Shaping a nanobody against a DUF86 protein

The target is a DUF86 domain-containing protein from Pseudomonadota. The site is mostly helical, with a stretch of charged and polar side chains beside a more hydrophobic patch and a loop bearing aromatic rings.

Target sequence: MNKKQLRVPDRIQHMLEAVDNINLDIGNLTEEQFLADGKTQRAVIESIIVIGEAANRIMGLDPTIEQNHQEIWQQLRDAYEMRIVLTHEYFRVDPTIVWTTVKNHIPQLAHLLSRFCSDNYQSGCQ

The binder, a 113-residue nanobody, starts as: QVQLQESGGGLVQAGGSLRLSCAASGNTYRVSVLGWYRQAPGKEREFVAAIFRFGVTGYADSVKGRFTISRDNAKNTVYLQMNSLKPEDTAVYYCASIAGDYWGQGTQVTVSS

Predicted starting complex, target first:
Amino acid sequence: MNKKQLRVPDRIQHMLEAVDNINLDIGNLTEEQFLADGKTQRAVIESIIVIGEAANRIMGLDPTIEQNHQEIWQQLRDAYEMRIVLTHEYFRVDPTIVWTTVKNHIPQLAHLLSRFCSDNYQSGCQ
Amino acid sequence: QVQLQESGGGLVQAGGSLRLSCAASGNTYRVSVLGWYRQAPGKEREFVAAIFRFGVTGYADSVKGRFTISRDNAKNTVYLQMNSLKPEDTAVYYCASIAGDYWGQGTQVTVSS
Repeated sequence: MNKKQLRVPDRIQHMLEAVDNINLDIGNLTEEQFLADGKTQRAVIESIIVIGEAANRIMGLDPTIEQNHQEIWQQLRDAYEMRIVLTHEYFRVDPTIVWTTVKNHIPQLAHLLSRFCSDNYQSGCQ
Repeated sequence: QVQLQESGGGLVQAGGSLRLSCAASGNTYRVSVLGWYRQAPGKEREFVAAIFRFGVTGYADSVKGRFTISRDNAKNTVYLQMNSLKPEDTAVYYCASIAGDYWGQGTQVTVSS
């Protein structure tokens, strides 16, 4: 494992910490409450952007994930491309997209990356 | 690599409809968000609509309510249903990944008055 690949667990840990922040910030809010709460929306968007930046970094650090762990690679692409959508100058930031991401995708991302890190990098992600 | 191939363009009268298709092939797991961009002569390329692998959509304000993007994951194909077409929708329409690393060759849409 080269020096670049040894940096992957740190990026996964940063992603998982951002997931924890999303969960704390959302708490027990309903969708209606979230859509009316601009402060929480901005905090969650920042965390999703952090996740996407880390995902892009991981893909650069270890390109072999693409061929050897295609499901993980798909999760990294999803996160990276979500960041692009959230920062794209022609998209209006739509809080329903943010809510959908948090409810439908972030839990699977966290589960799969935590397991991937445990399986391939031992205790670097716990 | 990912290849993107557009189809469905053509000539239509104002108020008419067209449906564009974008077939993705190759390593399609390398793309999560596919979108449509358009470029009219003498203008910069502009975003039209995008759809995530998991179905969430986004639209430019200029097409919202008239255009609908959808996808068929079994066929790796994204569709753009264009209704209530206007002369200002005339452009070459490109299918592309939102990251900008994969682009189709484009399909011409011409809306006559």

Residues are numbered sequentially along each chain, not by an antibody scheme. All structures and binding changes here are predicted, not measured. A script chooses the mutations, and each candidate is built on and compared with the best design so far, called the reference.

What do arginine 53 to leucine and valine 56 to tyrosine, both in the binder's CDR2 loop, do to binding? Result: predicted binding becomes weaker. Leu53 gives up arginine's salt bridge to target Asp78, while Tyr56 keeps target Ile97 and trades Thr100 for Asp94. The pair alone cannot show which mutation is responsible.

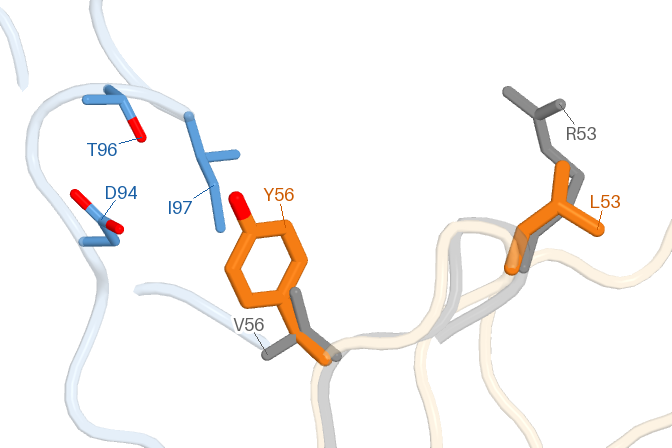
Valine 56 to tyrosine and arginine 53 to leucine, with the old binder overlaid on the new pose: old side chains gray, new ones orange, and target Asp94, Thr96 and Ile97 blue. Only one of the repeated predictions is pictured each time, with dashes for its possible hydrogen bonds; the text counts only contacts that most of the models share.

How do serine 32 to arginine and valine 33 to isoleucine, in CDR1, look for binding? Result: poor; modelled binding deteriorates. Arg32 forms a salt bridge with target Asp78, but both positions lose their backbone hydrogen bonds to target Glu81, which may outweigh it.

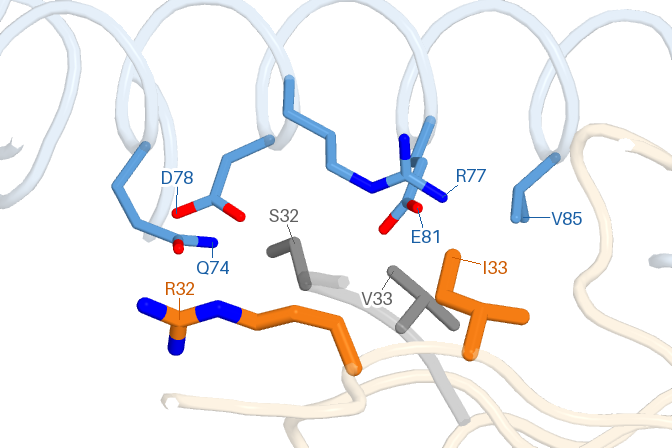
Serine 32 to arginine and valine 33 to isoleucine, with target Asp78, Glu81 and Val85.

Is the glycine 58 to asparagine variant going to bind worse? Result: no, about equally in the prediction, so the reference stays. This CDR2 position only grazes the target, at Phe91 before and at Val85 and Ile97 after.

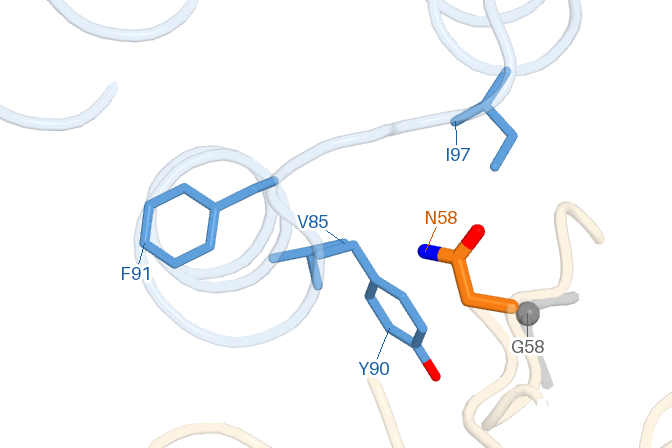
Glycine 58 to asparagine, with target Val85, Phe91 and Ile97.

What consequence does serine 32 to lysine have? Result: computed binding becomes weaker. Lys32 makes a salt bridge to target Asp78, but binder Tyr29 loses its packing against target Glu66, Gln70 and Trp73. The longer side chain may unsettle the rest of CDR1.

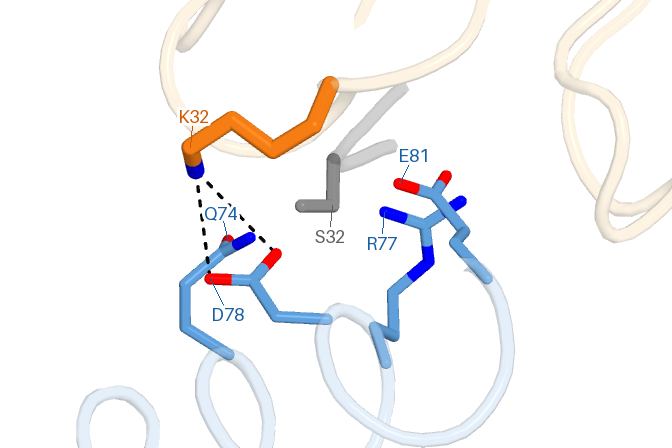
Serine 32 to lysine, with target Asp78 and Glu81.

How do phenylalanine 54 to asparagine and alanine 99 to isoleucine look? Result: poor; predicted binding falls. In CDR3, Ile99 settles against target Tyr80, Glu81 and Ile84, where alanine hardly reaches. In CDR2, however, the ring contact with target His105 goes, and binder Val33 and Phe52 both let go of target Val85.

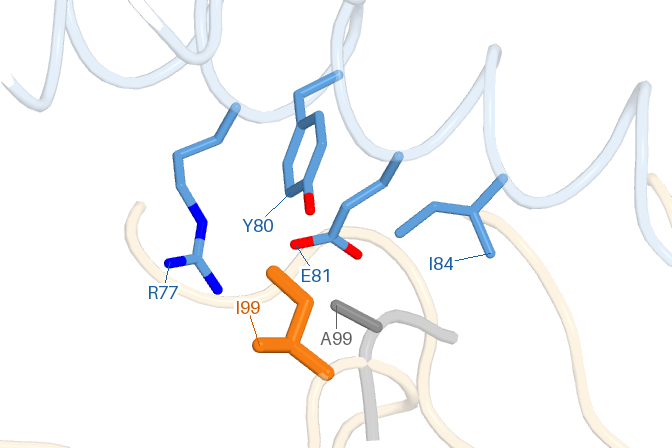
Alanine 99 to isoleucine, with target Tyr80, Glu81 and Ile84.

Is arginine 53 to leucine, on its own, going to make binding worse? Result: yes, it is predicted to be worse. The salt bridge to target Asp78 and the packing against Gln74 disappear, and leucine finds no lasting partner. A hydrophobic side chain seems ill suited to this acidic, polar spot.

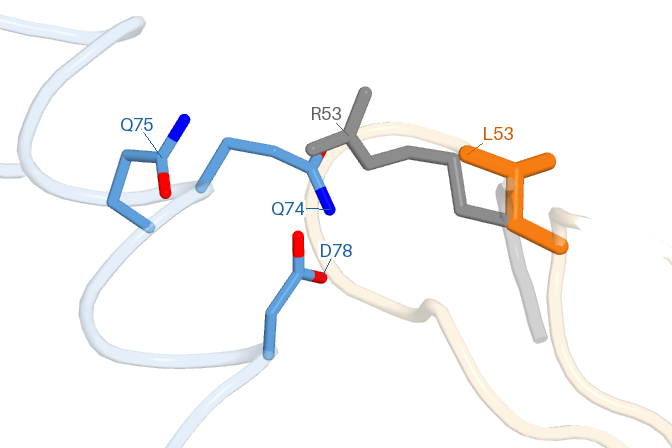
Arginine 53 to leucine, with target Gln74, Gln75 and Asp78.

What follows from serine 32 to arginine with alanine 50 to phenylalanine? Result: predicted binding becomes stronger, and this candidate is the new reference. Arg32 forms a salt bridge with target Asp78 and a hydrogen bond with Gln74. In CDR2, Phe50 spans target Val85 and Phe91, where alanine reaches only Phe91. The ring plausibly fills hydrophobic space, though its effect is not isolated.

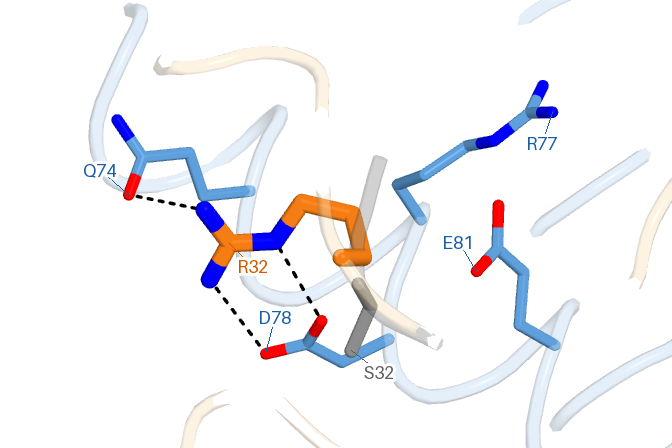
Serine 32 to arginine, with target Gln74, Arg77, Asp78 and Glu81.

How do arginine 32 to serine and phenylalanine 54 to asparagine look? Result: poor; computed binding deteriorates. Ser32 recovers its backbone hydrogen bond to target Glu81, and Asn54 hydrogen-bonds to target His105. A salt bridge and an aromatic ring leave together, so the cause is unclear.

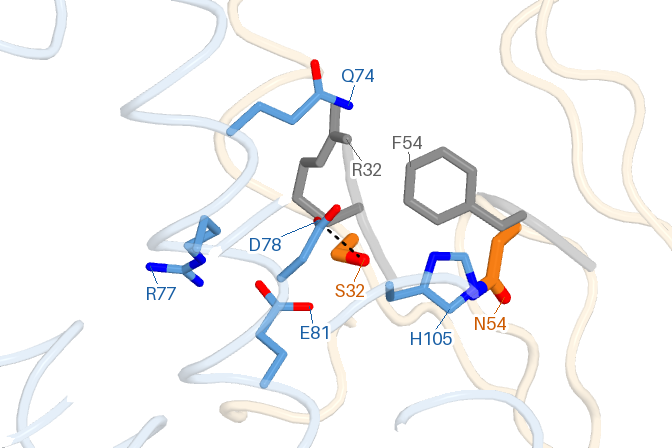
Arginine 32 to serine and phenylalanine 54 to asparagine, with target Asp78, Glu81 and His105.

Will a variant with arginine 32 to serine and valine 56 to tryptophan bind worse? Result: no, it is expected to bind better, and it becomes the reference, retaining Phe50. Ser32 again hydrogen-bonds to target Asp78 and Glu81. Where valine meets only target Ile97, the broad indole of Trp56 also covers Met82, Thr100, Thr101 and His105, a plausible contribution to the gain.

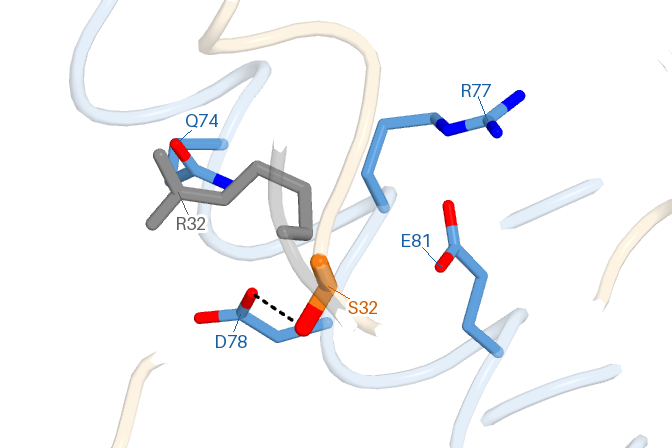
Arginine 32 to serine, with target Asp78 and Glu81.

What do phenylalanine 50 to methionine and phenylalanine 52 to isoleucine do? Result: predicted binding becomes much weaker. Met50 keeps target Val85 and Phe91, but Ile52 loses Val85, and binder Trp56 comes away from target Met82. Both replacements are hydrophobic, which suggests that ring shape or bulk matters at one or both positions.

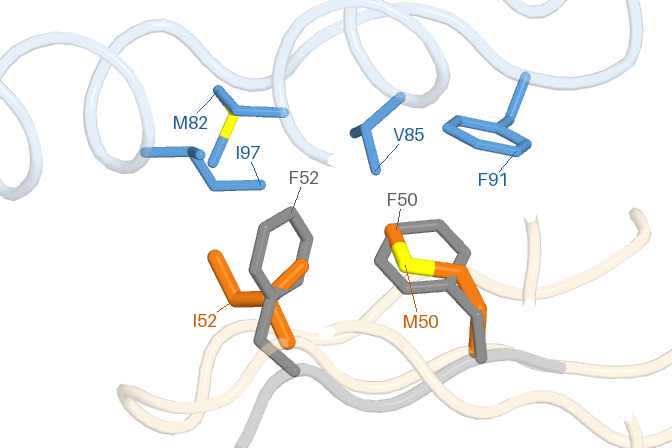
Phenylalanine 50 to methionine and phenylalanine 52 to isoleucine, with target Met82, Val85 and Phe91.

How do tryptophan 56 to valine and aspartate 101 to valine look? Result: unremarkable, with modelled binding about unchanged and the reference kept. Val56 reaches only target Ile97 and Thr100, and Val101 in CDR3 loses the salt bridge to target Arg77. Binder Phe50 picks up target Val93 and Ile97, which may compensate, but the contacts do not fully explain the tie.

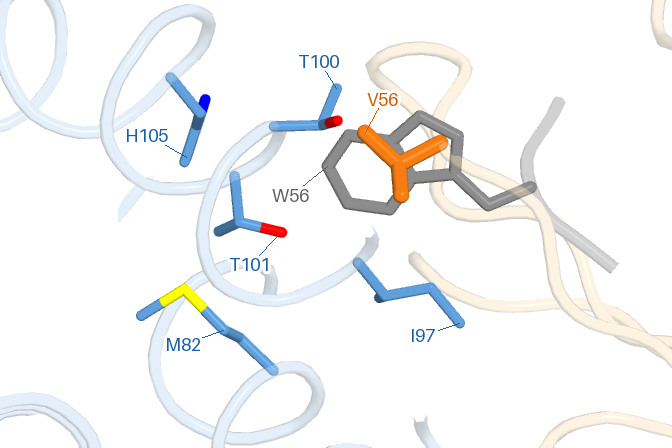
Tryptophan 56 to valine, with target Met82, Ile97, Thr100 and His105.

Is a variant with valine 31 to asparagine in CDR1 and threonine 57 to tyrosine in CDR2 going to bind worse? Result: yes, worse in the prediction. Neither position holds the target firmly before or after. The cost may be indirect, since binder Tyr29 loses contacts with target Glu66, Gln70 and Gln74.

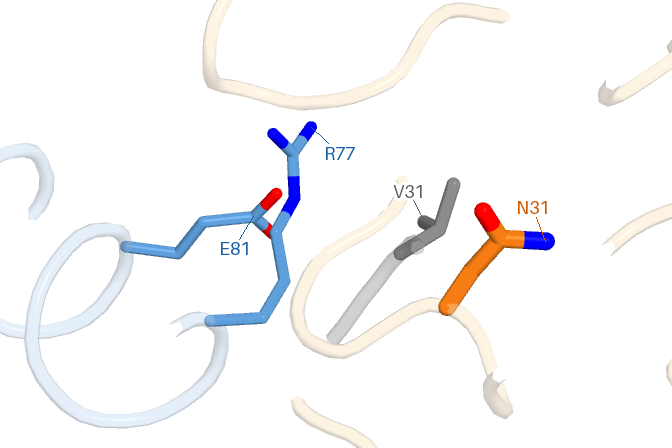
Valine 31 to asparagine, with target Arg77 and Glu81.

What consequence do arginine 53 to lysine and tryptophan 56 to asparagine have? Result: computed binding becomes weaker. Lys53 keeps the positive charge but here misses the salt bridge to target Asp78. Small, polar Asn56 retains only target Ile97 from the patch that tryptophan covers.

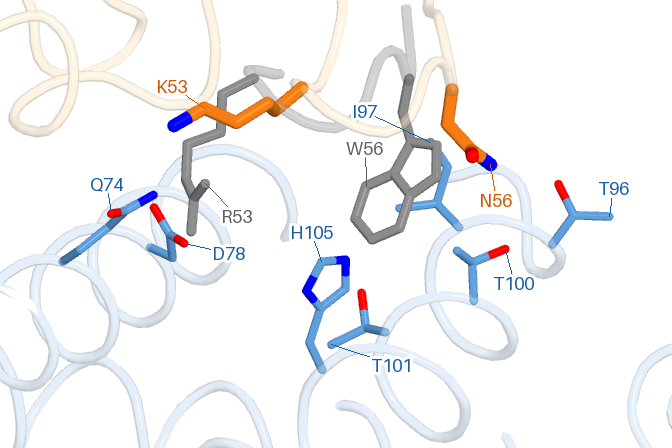
Tryptophan 56 to asparagine and arginine 53 to lysine, with target Gln74, Asp78 and Ile97.

How does arginine 30 to serine, in CDR1, look? Result: promising; predicted binding improves, and this becomes the reference. The salt bridge to target Glu66 gives way to hydrogen bonds with Glu66 and Trp73, while the backbone bond to target Arg77 stays. Binder Tyr29 gains a hydrogen bond to the Glu66 backbone. A short hydroxyl side chain apparently lets this loop fit the helix better.

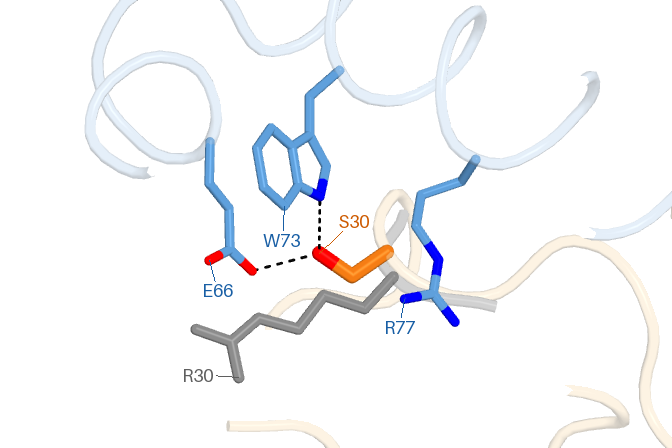
Arginine 30 to serine, with target Glu66, Trp73 and Arg77.

Is the tyrosine 102 to asparagine variant going to bind worse? Result: yes, it is modelled as worse. This CDR3 tyrosine merely brushes target Glu66 and Arg77, and asparagine has no stable partner. Binder Arg53 loses a hydrogen bond to target Gln74, but the contacts otherwise explain little.

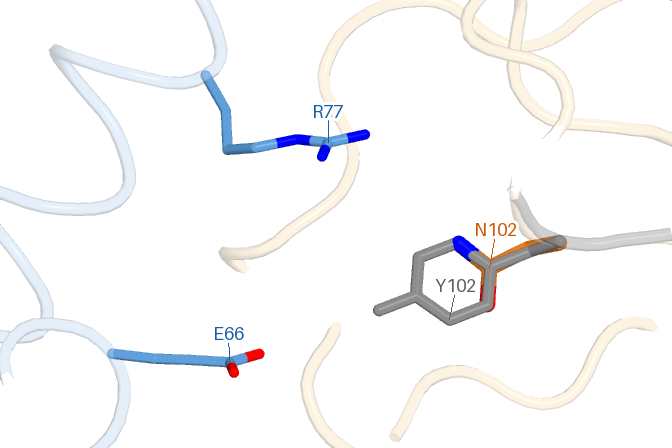
Tyrosine 102 to asparagine, with target Glu66 and Arg77.

What follows from phenylalanine 52 to asparagine with arginine 53 to lysine? Result: predicted binding becomes much weaker. Asn52 leaves target Met82, and binder Phe47 and Ile98 lose target Phe91. Lys53 does keep the salt bridge to target Asp78, so lost hydrophobic packing is a reasonable suspect, although the mutations are not separated.

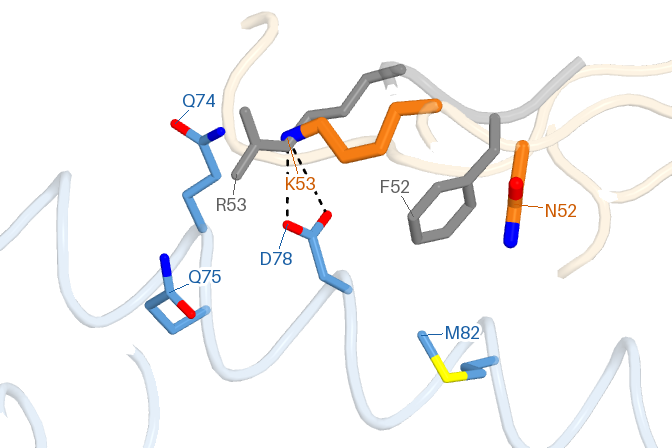
Arginine 53 to lysine and phenylalanine 52 to asparagine, with target Gln74, Asp78 and Met82.

How do serine 32 to arginine and tryptophan 56 to tyrosine look? Result: very poor; computed binding drops sharply. Arg32 pairs with target Asp78, while binder Arg53 loses its hold on target Gln74, perhaps because the arginines crowd each other here. Tyr56, though aromatic, keeps target Ile97 but not Met82 or Val85.

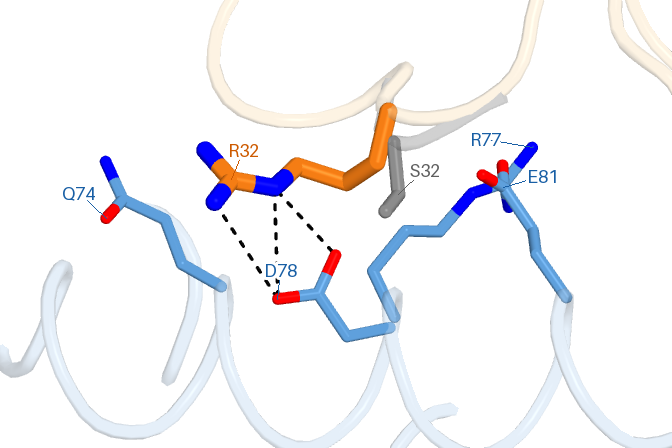
Serine 32 to arginine, with target Gln74, Arg77 and Asp78.

Will a variant with serine 30 to arginine and tryptophan 56 to isoleucine bind worse? Result: yes, it is expected to. Arg30 restores the salt bridge to target Glu66 at the expense of serine's side-chain hydrogen bonds, and binder Tyr29 loses target Gln70. Ile56 touches target Ile97 and Thr100 but leaves Met82 and Val85.

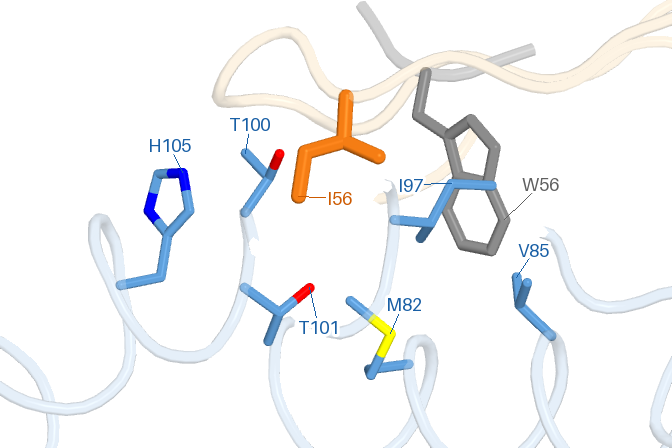
Tryptophan 56 to isoleucine, with target Met82, Val85, Ile97 and Thr100.

The best design overall carries arginine 30 to serine, alanine 50 to phenylalanine and valine 56 to tryptophan. It is predicted to bind far better than the start, with a confidently modelled interface.

Final sequence: QVQLQESGGGLVQAGGSLRLSCAASGNTYSVSVLGWYRQAPGKEREFVAFIFRFGWTGYADSVKGRFTISRDNAKNTVYLQMNSLKPEDTAVYYCASIAGDYWGQGTQVTVSS

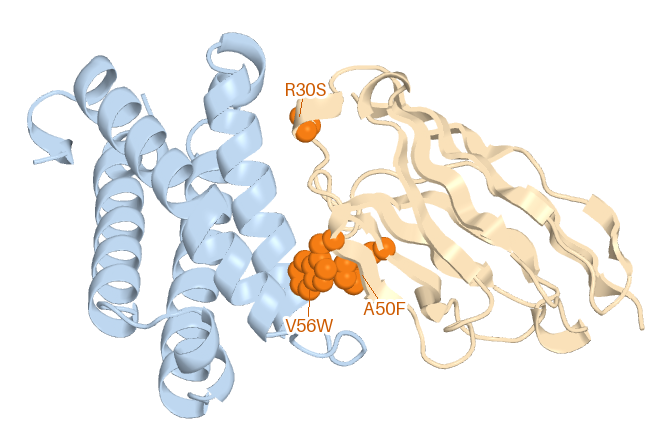
The final complex, with the target pale blue, the binder pale orange and side chains that differ from the start as orange spheres.

Along the target's polar helix, the predictions favor small hydrogen-bonding side chains in CDR1: Ser30 facing target Glu66 and Trp73, and Ser32 facing target Asp78 and Glu81, with binder Tyr29 packed alongside. They also favor Arg53 as the charged partner for target Asp78.

On the hydrophobic side, they favor large aromatics, with binder Phe50, Phe52 and Trp56 covering target Met82, Val85, Phe91 and Ile97, supported by binder Phe47, Phe54 and Ile98. These preferences are less certain, because positions 50, 52, 54 and 56 change only in paired mutations, and Val56 ties with Trp56 when binder Asp101 also becomes valine.

The predictions argue against leucine at binder position 53, lysine at 32, asparagine at 102, and combinations that strip the rings from 52 or 54. An added salt bridge is no guarantee of better predicted binding, particularly when nearby packing or backbone hydrogen bonds are lost along the way.